The target is the FeoC-like transcriptional regulator from Frischella, possibly a single domain of it.

Target sequence: MLLTNIYHYIELNGRVSLLNLTRHFHLKESAIKPMLEFWVRKGKLTAINLPVSACVTNKVCADCHECDPSALQFYQLND

Starting nanobody, numbered sequentially along the chain: QVQLVESGGGLVQAGGSLRLSCTASGRTDDIIETAWFRQAPGKEREFLATVLTFDGSTYYMDSVKGRFTISRDKGKNTVYLQMDSLKPEDTAVYYCTALDLRRIDDDYWGQGTQVTVSS

Computed backbone of the complex, before any changes:
Amino acid sequence: MLLTNIYHYIELNGRVSLLNLTRHFHLKESAIKPMLEFWVRKGKLTAINLPVSACVTNKVCADCHECDPSALQFYQLND
Amino acid sequence: QVQLVESGGGLVQAGGSLRLSCTASGRTDDIIETAWFRQAPGKEREFLATVLTFDGSTYYMDSVKGRFTISRDKGKNTVYLQMDSLKPEDTAVYYCTALDLRRIDDDYWGQGTQVTVSS
Repeated sequence: MLLTNIYHYIELNGRVSLLNLTRHFHLKESAIKPMLEFWVRKGKLTAINLPVSACVTNKVCADCHECDPSALQFYQLND
Repeated sequence: QVQLVESGGGLVQAGGSLRLSCTASGRTDDIIETAWFRQAPGKEREFLATVLTFDGSTYYMDSVKGRFTISRDKGKNTVYLQMDSLKPEDTAVYYCTALDLRRIDDDYWGQGTQVTVSS
């Protein structure tokens, strides 16, 4: 089940970026975002958006002026 | 709870078509995804296609994309699998499954329907 696999991937990995999700599931952002939003609307996930300034202090991007915006959007379980 | 019943299986010649049906009954209000799987003798169950309830979007395994089509009845109690250009390797028991929002960790499964494709 696709919706279940997305939910359990985040459950297993904790806070997961939108970039990681698109790469793992081989889905474009335009396809996977509605599924994540569905889980957010149902109160199962929380969406977290970091400012671009987080690239300067975050070890996720080695060169923050080239940081993909989807690497600053995260999802985690609402528990 | 929810009961799923598959129908439409049978014997068909290679190149033929079949349409499988999956009818849900009981407390169906919280079904959020319905999918088709198959299992050939001695093999693991294989995901084929899924449909999401909230927007009707569909997703397919590459092995069946273009040959199989999943669709949902407007009444929302029946999901179909249209199988075209059938091959002997499509011979399997076909199962429908449903994800219920109340039971995220435990999908409902039908009893399965046999599809046999002769050469």

Every structure and every effect on binding described here is a computed prediction, not a measurement.

The mutant p.Ala35Asn/p.Leu99Phe ranks far lower than the starting nanobody, which remains the parent. In the parent, Ala35 in CDR1 and Leu99 in CDR3 both touch the target's Met1. The mutant cannot be placed reliably, so its contacts are unknown, but enlarging both side chains may crowd that methionine.

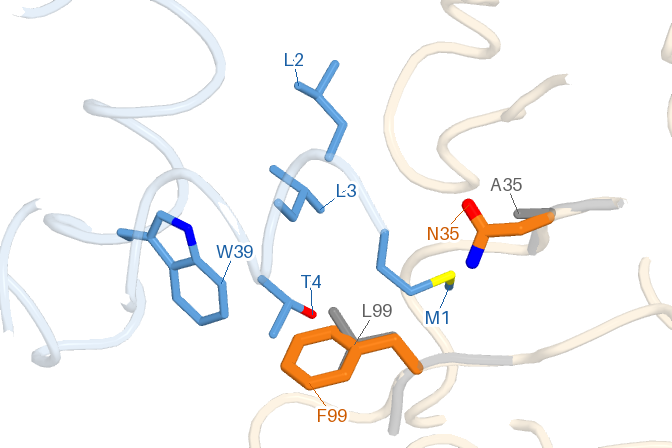
p.Ala35Asn/p.Leu99Phe overlaid on the parent's pose near target Met1, with old side chains gray, new ones orange and target residues blue. Only one of the repeated predictions is pictured each time, with dashes for its possible hydrogen bonds; the description keeps to bonds found in a majority of the models.

With p.Ile32Trp/p.Leu52Ile, predicted affinity is much lower. The parent's Ile32 (CDR1) lies against target Leu3, Phe38 and Trp39, and its Leu52 (CDR2) against Leu3 and Met35. No dependable pose emerges; a bulky indole and a shifted branch point may fit this hydrophobic patch poorly.

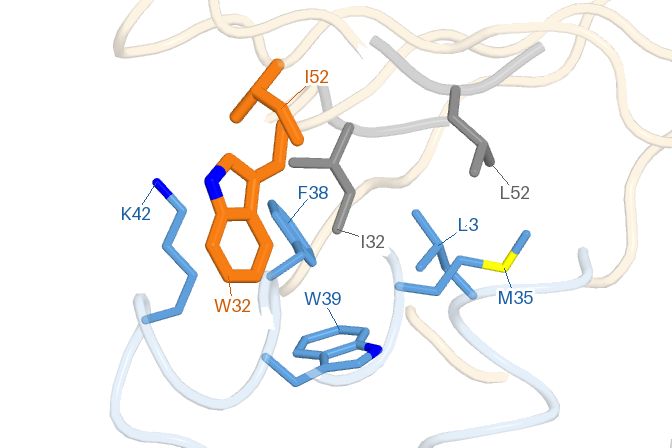
p.Ile32Trp/p.Leu52Ile beside target Leu3, Met35, Phe38 and Trp39.

The pair p.Ile32Leu/p.Leu52Gln is expected to hurt badly. Leucine keeps position 32 hydrophobic but reshapes it, while glutamine brings a polar amide to the site facing target Leu3 and Met35. The binding geometry is uncertain, and either edit could be responsible.

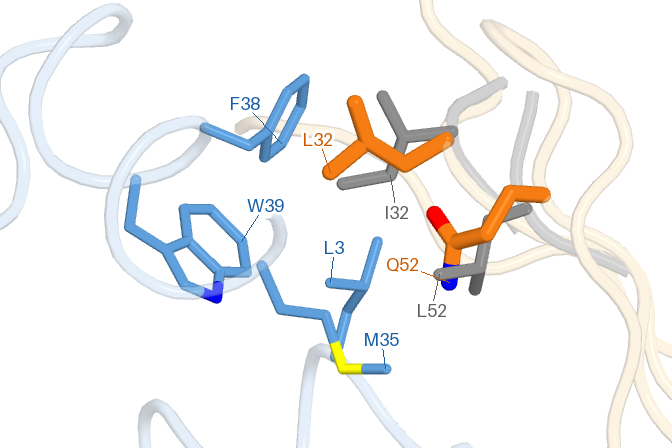
p.Ile32Leu/p.Leu52Gln overlaid on the parent's pose by target Leu3, Met35 and Phe38.

For p.Ile32Leu/p.Thr97Val, the predicted effect is strongly negative, again without a trustworthy pose. The parent's Thr97 in CDR3 only grazes target Met1, so suspicion falls more on Ile32, whose shape may matter against target Phe38 and Trp39.

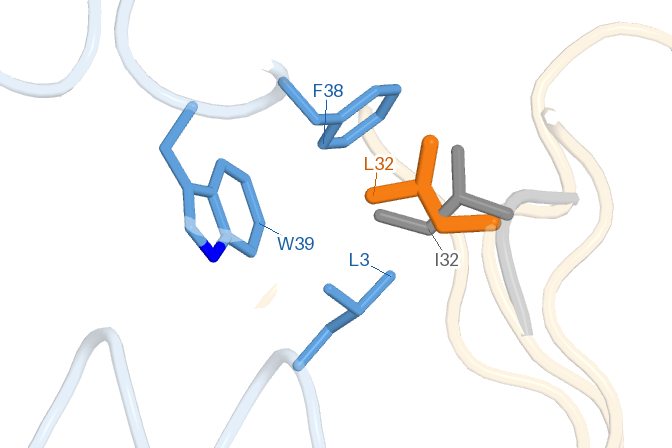
p.Ile32Leu on the parent's pose, with target Leu3, Phe38 and Trp39.

The mutant p.Leu52Arg/p.Ile104Leu is predicted to be severely damaging. Its placement is unresolved, but arginine would put a charge against nonpolar target Leu3 and Met35. The CDR3 edit is chemically milder, replacing the isoleucine that meets target Tyr7 and Trp39 with its isomer.

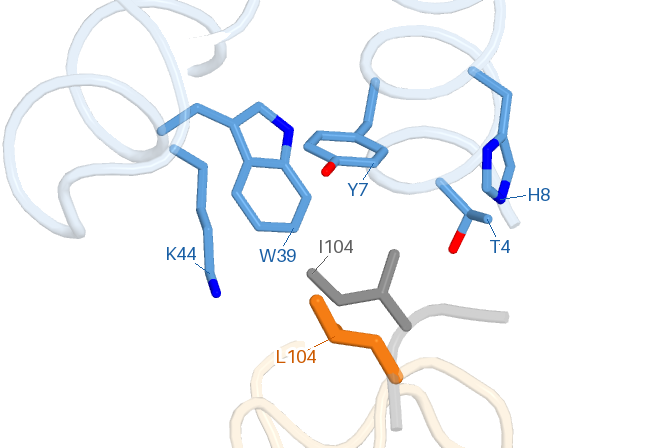
p.Ile104Leu on the parent's pose, near target Tyr7 and Trp39.

Combining p.Tyr59Trp/p.Asp105Tyr gives a design that ranks far lower. In the parent, Tyr59 (CDR2) rests against target Leu2, Leu27 and Met35, and Asp105 (CDR3) hydrogen-bonds to target His8. No reliable complex is predicted; the larger ring at 59 or the lost carboxylate at 105 might explain it.

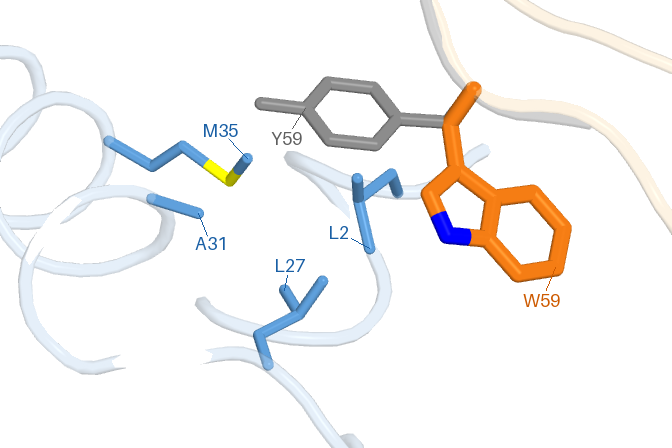
p.Tyr59Trp on the parent's pose, among target Leu2, Leu27 and Met35.

Predicted affinity is also much lower for p.Leu52Met/p.Tyr59Glu, whose pose is undetermined. Both parent side chains touch target Met35. Methionine is more flexible than leucine, and glutamate trades an aromatic ring for a charge in hydrophobic surroundings, plausibly the costlier change.

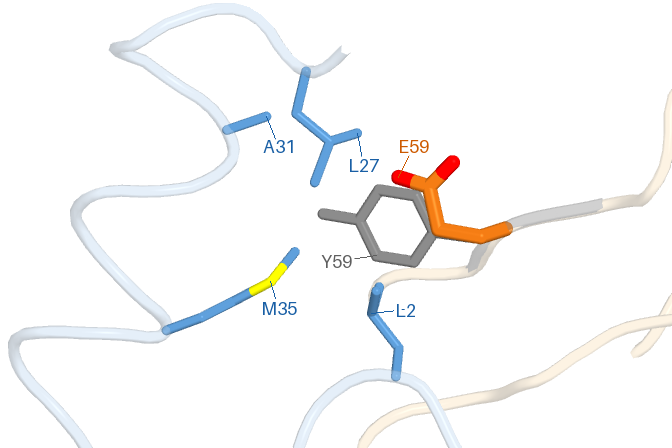
p.Tyr59Glu on the parent's pose, facing target Leu2, Leu27 and Met35.

The edits p.Leu99Val/p.Ile104His are expected to hurt greatly. Valine shortens the side chain beside target Met1, and histidine offers a polar ring where isoleucine met target Tyr7 and Trp39. With no credible pose, their effects cannot be separated.

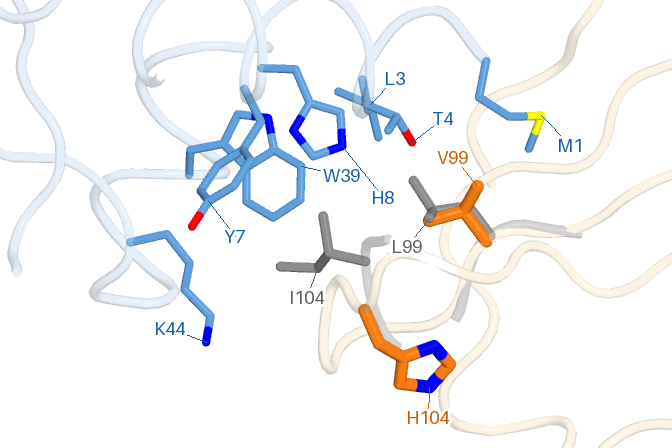
p.Leu99Val/p.Ile104His overlaid on the parent's pose near target Met1, Tyr7 and Trp39.

The mutant p.Ile32Val/p.Leu101Phe ranks lower. The parent's Leu101 in CDR3 touches target Trp39 and Lys42, next to the patch that Ile32 covers. The new contacts are uncertain, although valine may be too short to fill the space by target Leu3 and Phe38.

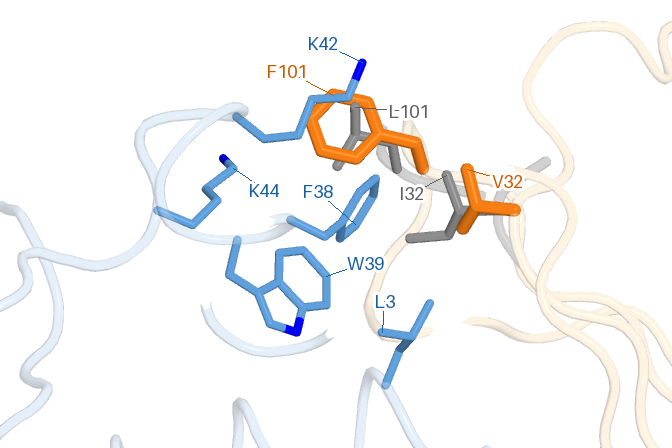
p.Ile32Val/p.Leu101Phe with target Leu3, Phe38, Trp39 and Lys42.

For p.Ile104Leu/p.Asp105Ser, the predicted effect is negative. Leu104 keeps isoleucine's contacts with target Tyr7 and Trp39, whereas Ser105 loses aspartate's hydrogen bond to target His8 and finds no lasting partner. That uncompensated loss is a possible cause.

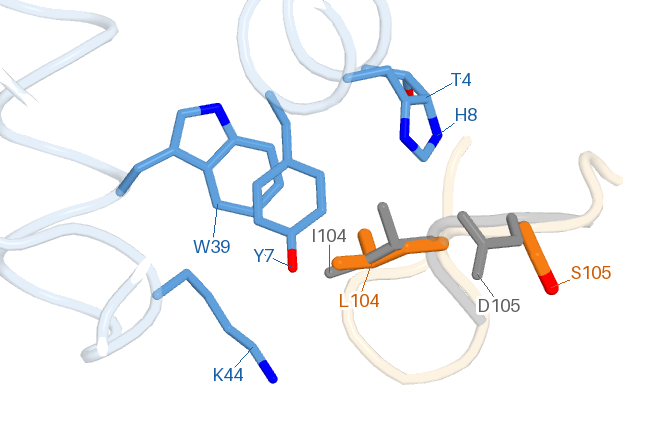
p.Ile104Leu/p.Asp105Ser beside target Tyr7, His8 and Trp39.

The combination p.Leu101Asp/p.Ile104Leu is predicted to be damaging and yields no reliable placement. Aspartate could pair with target Lys42, but it gives up the nonpolar surface that Leu101 presents to target Trp39.

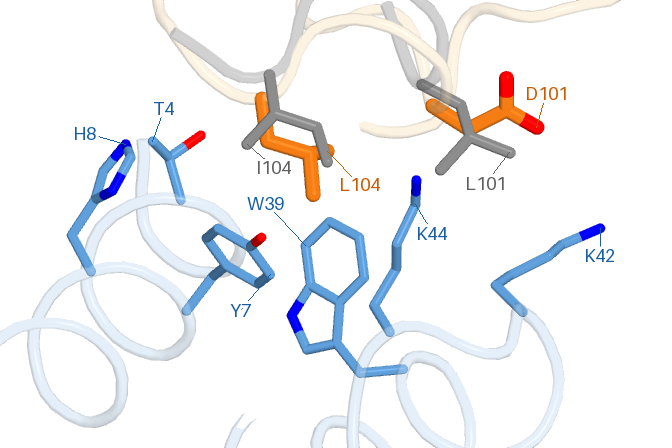
p.Leu101Asp/p.Ile104Leu overlaid on the parent's pose by target Tyr7, Trp39 and Lys42.

With p.Ile104Arg/p.Asp105Gly, predicted affinity is lower. A long, charged side chain replaces the compact one against target Tyr7 and Trp39, and glycine removes the group that bonds to target His8 while loosening the loop. The pose is too uncertain to show which matters.

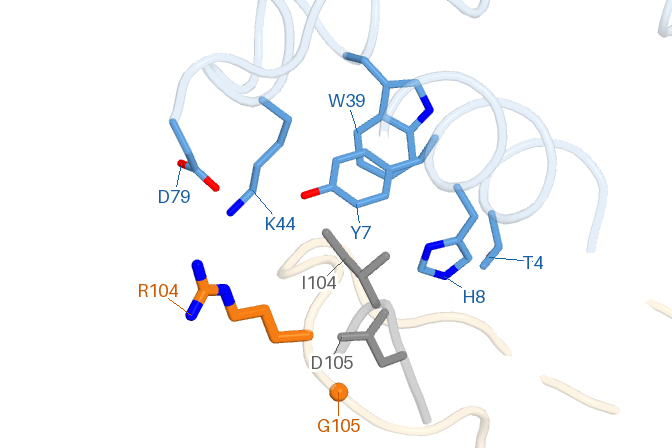
p.Ile104Arg/p.Asp105Gly on the parent's pose, near target Tyr7, His8 and Trp39.

The mutant p.Ile32Leu/p.Asp107Phe ranks far lower and has no dependable pose. The parent's Asp107 in CDR3 merely brushes target Met1 and Thr4. Leu32 has now accompanied a large drop with three different partners, which implicates it without isolating it.

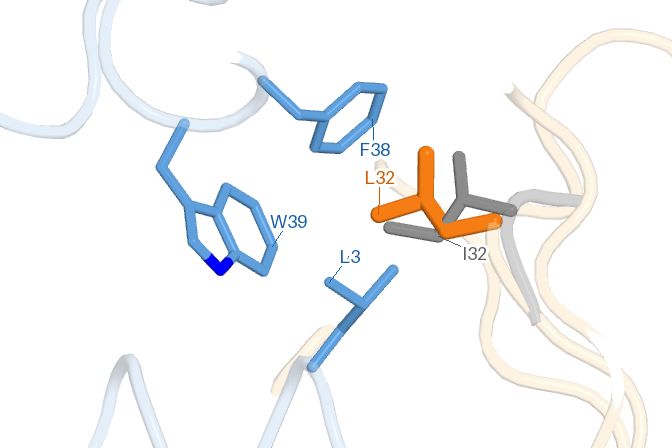
p.Ile32Leu on the parent's pose, against target Leu3, Phe38 and Trp39.

The pair p.Arg103Asp/p.Ile104Leu ranks higher and becomes the parent. Neither arginine nor aspartate at CDR3 position 103 touches the target consistently. Leu104 keeps target Trp39 but exchanges Tyr7 for Thr4, and the binder's Asp105 loses its bond to His8, so that bond is evidently dispensable here. These contacts do not explain the gain. Since Leu104 also appeared in lower-ranking mutants, the charge reversal may contribute, perhaps through loop shape or attraction to the target's nearby lysines.

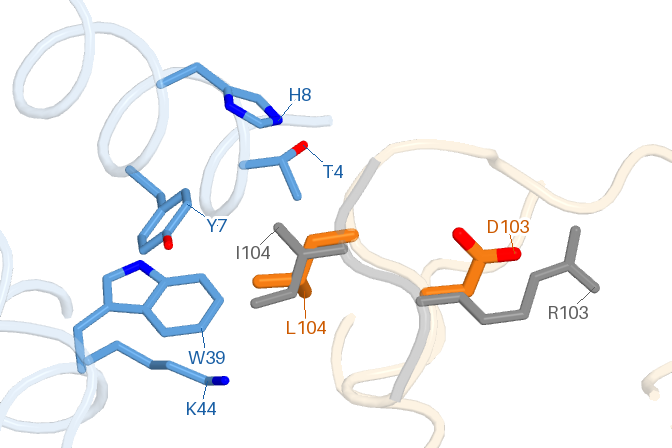
p.Arg103Asp/p.Ile104Leu near target Thr4, Tyr7, His8 and Trp39.

Adding p.Leu101Asp/p.Asp107Leu to this parent is expected to hurt badly, and neither edit is kept. Asp101 forms a salt bridge with target Lys42 but no longer covers Trp39. Leu107 settles against target Met1 and the binder's Leu99 reaches Leu3, while its Phe54 loses Leu3 and its Leu104 loses Thr4. As both Asp101 mutants rank lower, an exposed ion pair seems a poor substitute for hydrophobic contact at this position.

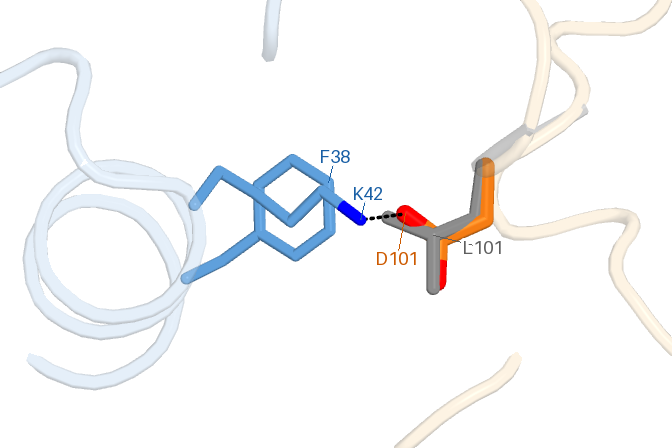
p.Leu101Asp beside target Phe38 and Lys42, with the parent laid onto the mutant's pose.

The mutant p.Tyr59Phe/p.Leu101Phe is predicted to be advantageous, and both edits are carried forward. Phe59 keeps target Leu2, Leu27 and Met35 and adds Ala31; dropping the hydroxyl plausibly suits this nonpolar site. Phe101 retains target Trp39 and Lys42 and extends to Lys44, and an aromatic ring can lie well along lysine's hydrocarbon stem. The binder's Asp107 also gains contact with Met1. Neither edit can be credited alone, but the result suggests that Val32 was the liability when paired with Phe101 earlier.

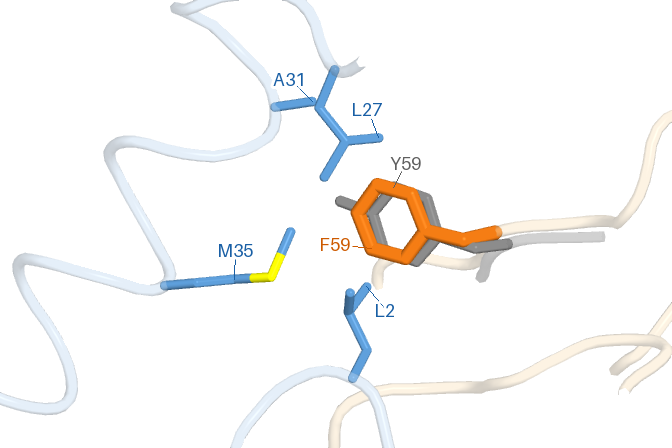
p.Tyr59Phe with target Leu2, Leu27, Ala31 and Met35.

For p.Leu99Val/p.Asp107Pro, the predicted effect is positive, making this the new parent. Val99 touches target Met1 and Thr4 just as leucine did, while Pro107 gives up aspartate's contact with Met1. Elsewhere, the binder's Glu33 gains hydrogen bonds to the backbone and side chain of target Thr4, and Ile32 regains Trp39. The binder's Thr50, Phe59 and Leu104 lose target Leu2, Ala31 and Thr4, respectively. A smaller side chain and a stiffer CDR3 may let the target's N-terminus sit better against Glu33. Val99's earlier poor showing may therefore owe more to its partner, His104.

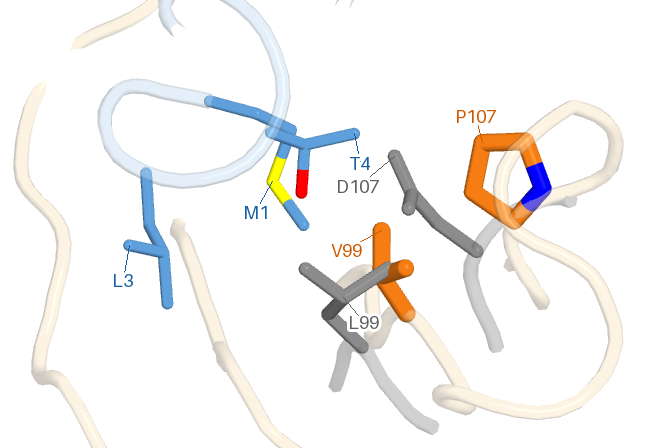
p.Leu99Val/p.Asp107Pro around target Met1, Leu3 and Thr4.

The mutant p.Ala35Ser/p.Val99Trp ranks lower and is not retained. Ser35 only skims target Met1, which alanine contacted more fully, while Trp99 still meets Met1 and Thr4. The binder's Glu33 gains a bond to the Met1 backbone but loses its bonds to Thr4, and Thr97 loses Met1. As with p.Ala35Asn/p.Leu99Phe, polarity at 35 together with bulk at 99 appears to disturb the seating of the target's N-terminus.

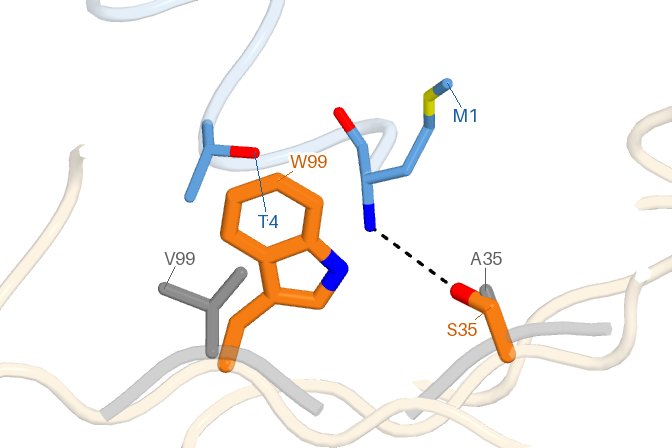
p.Ala35Ser/p.Val99Trp beside target Met1 and Thr4.

The best design is p.Tyr59Phe/p.Leu99Val/p.Leu101Phe/p.Arg103Asp/p.Ile104Leu/p.Asp107Pro. It ranks far higher than the start, and its interface is predicted with confidence.

Final sequence: QVQLVESGGGLVQAGGSLRLSCTASGRTDDIIETAWFRQAPGKEREFLATVLTFDGSTFYMDSVKGRFTISRDKGKNTVYLQMDSLKPEDTAVYYCTAVDFRDLDDPYWGQGTQVTVSS

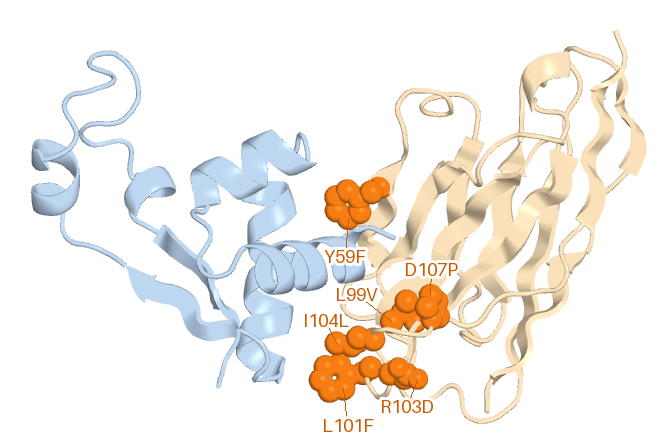
The final complex, with the target pale blue, the binder pale orange and the side chains that differ from the start as orange spheres.

The predictions favor a binder that anchors the target's N-terminus and covers the adjoining hydrophobic helical surface. In the final design, the binder's Ala35, Thr97, Val99 and framework Phe37 and Phe47 surround target Met1, while Glu33 hydrogen-bonds to the backbone of Leu2, Leu3 and Thr4 and to the Thr4 side chain. Small nonpolar residues are favored at 35 and 99, with proline at 107.

Binder Ile32, Leu52 and Phe54 cover target Leu3, Pro34, Met35, Phe38 and Trp39. Every mutant altering 32 or 52 ranks lower, even with conservative replacements; Glu33 and Phe54 were never varied. Phenylalanine is favored at 59, against target Leu2, Leu27 and Met35, and at 101, against Trp39, Lys42 and Lys44. Position 104 suits an aliphatic side chain against target Tyr7 and Trp39, with Leu104 bonding to His8 through its backbone in the final design, where it follows Asp103. Binder Asp105 ends up near the like-charged target Glu11, although no mutant replacing it ranks higher.

The predictions argue against charged or polar residues at 52, 59, 101 and 104, tryptophan at 32 or 59, and large rings at 99. Because all edits came in pairs, these preferences are firmer for the combinations tried than for any single residue.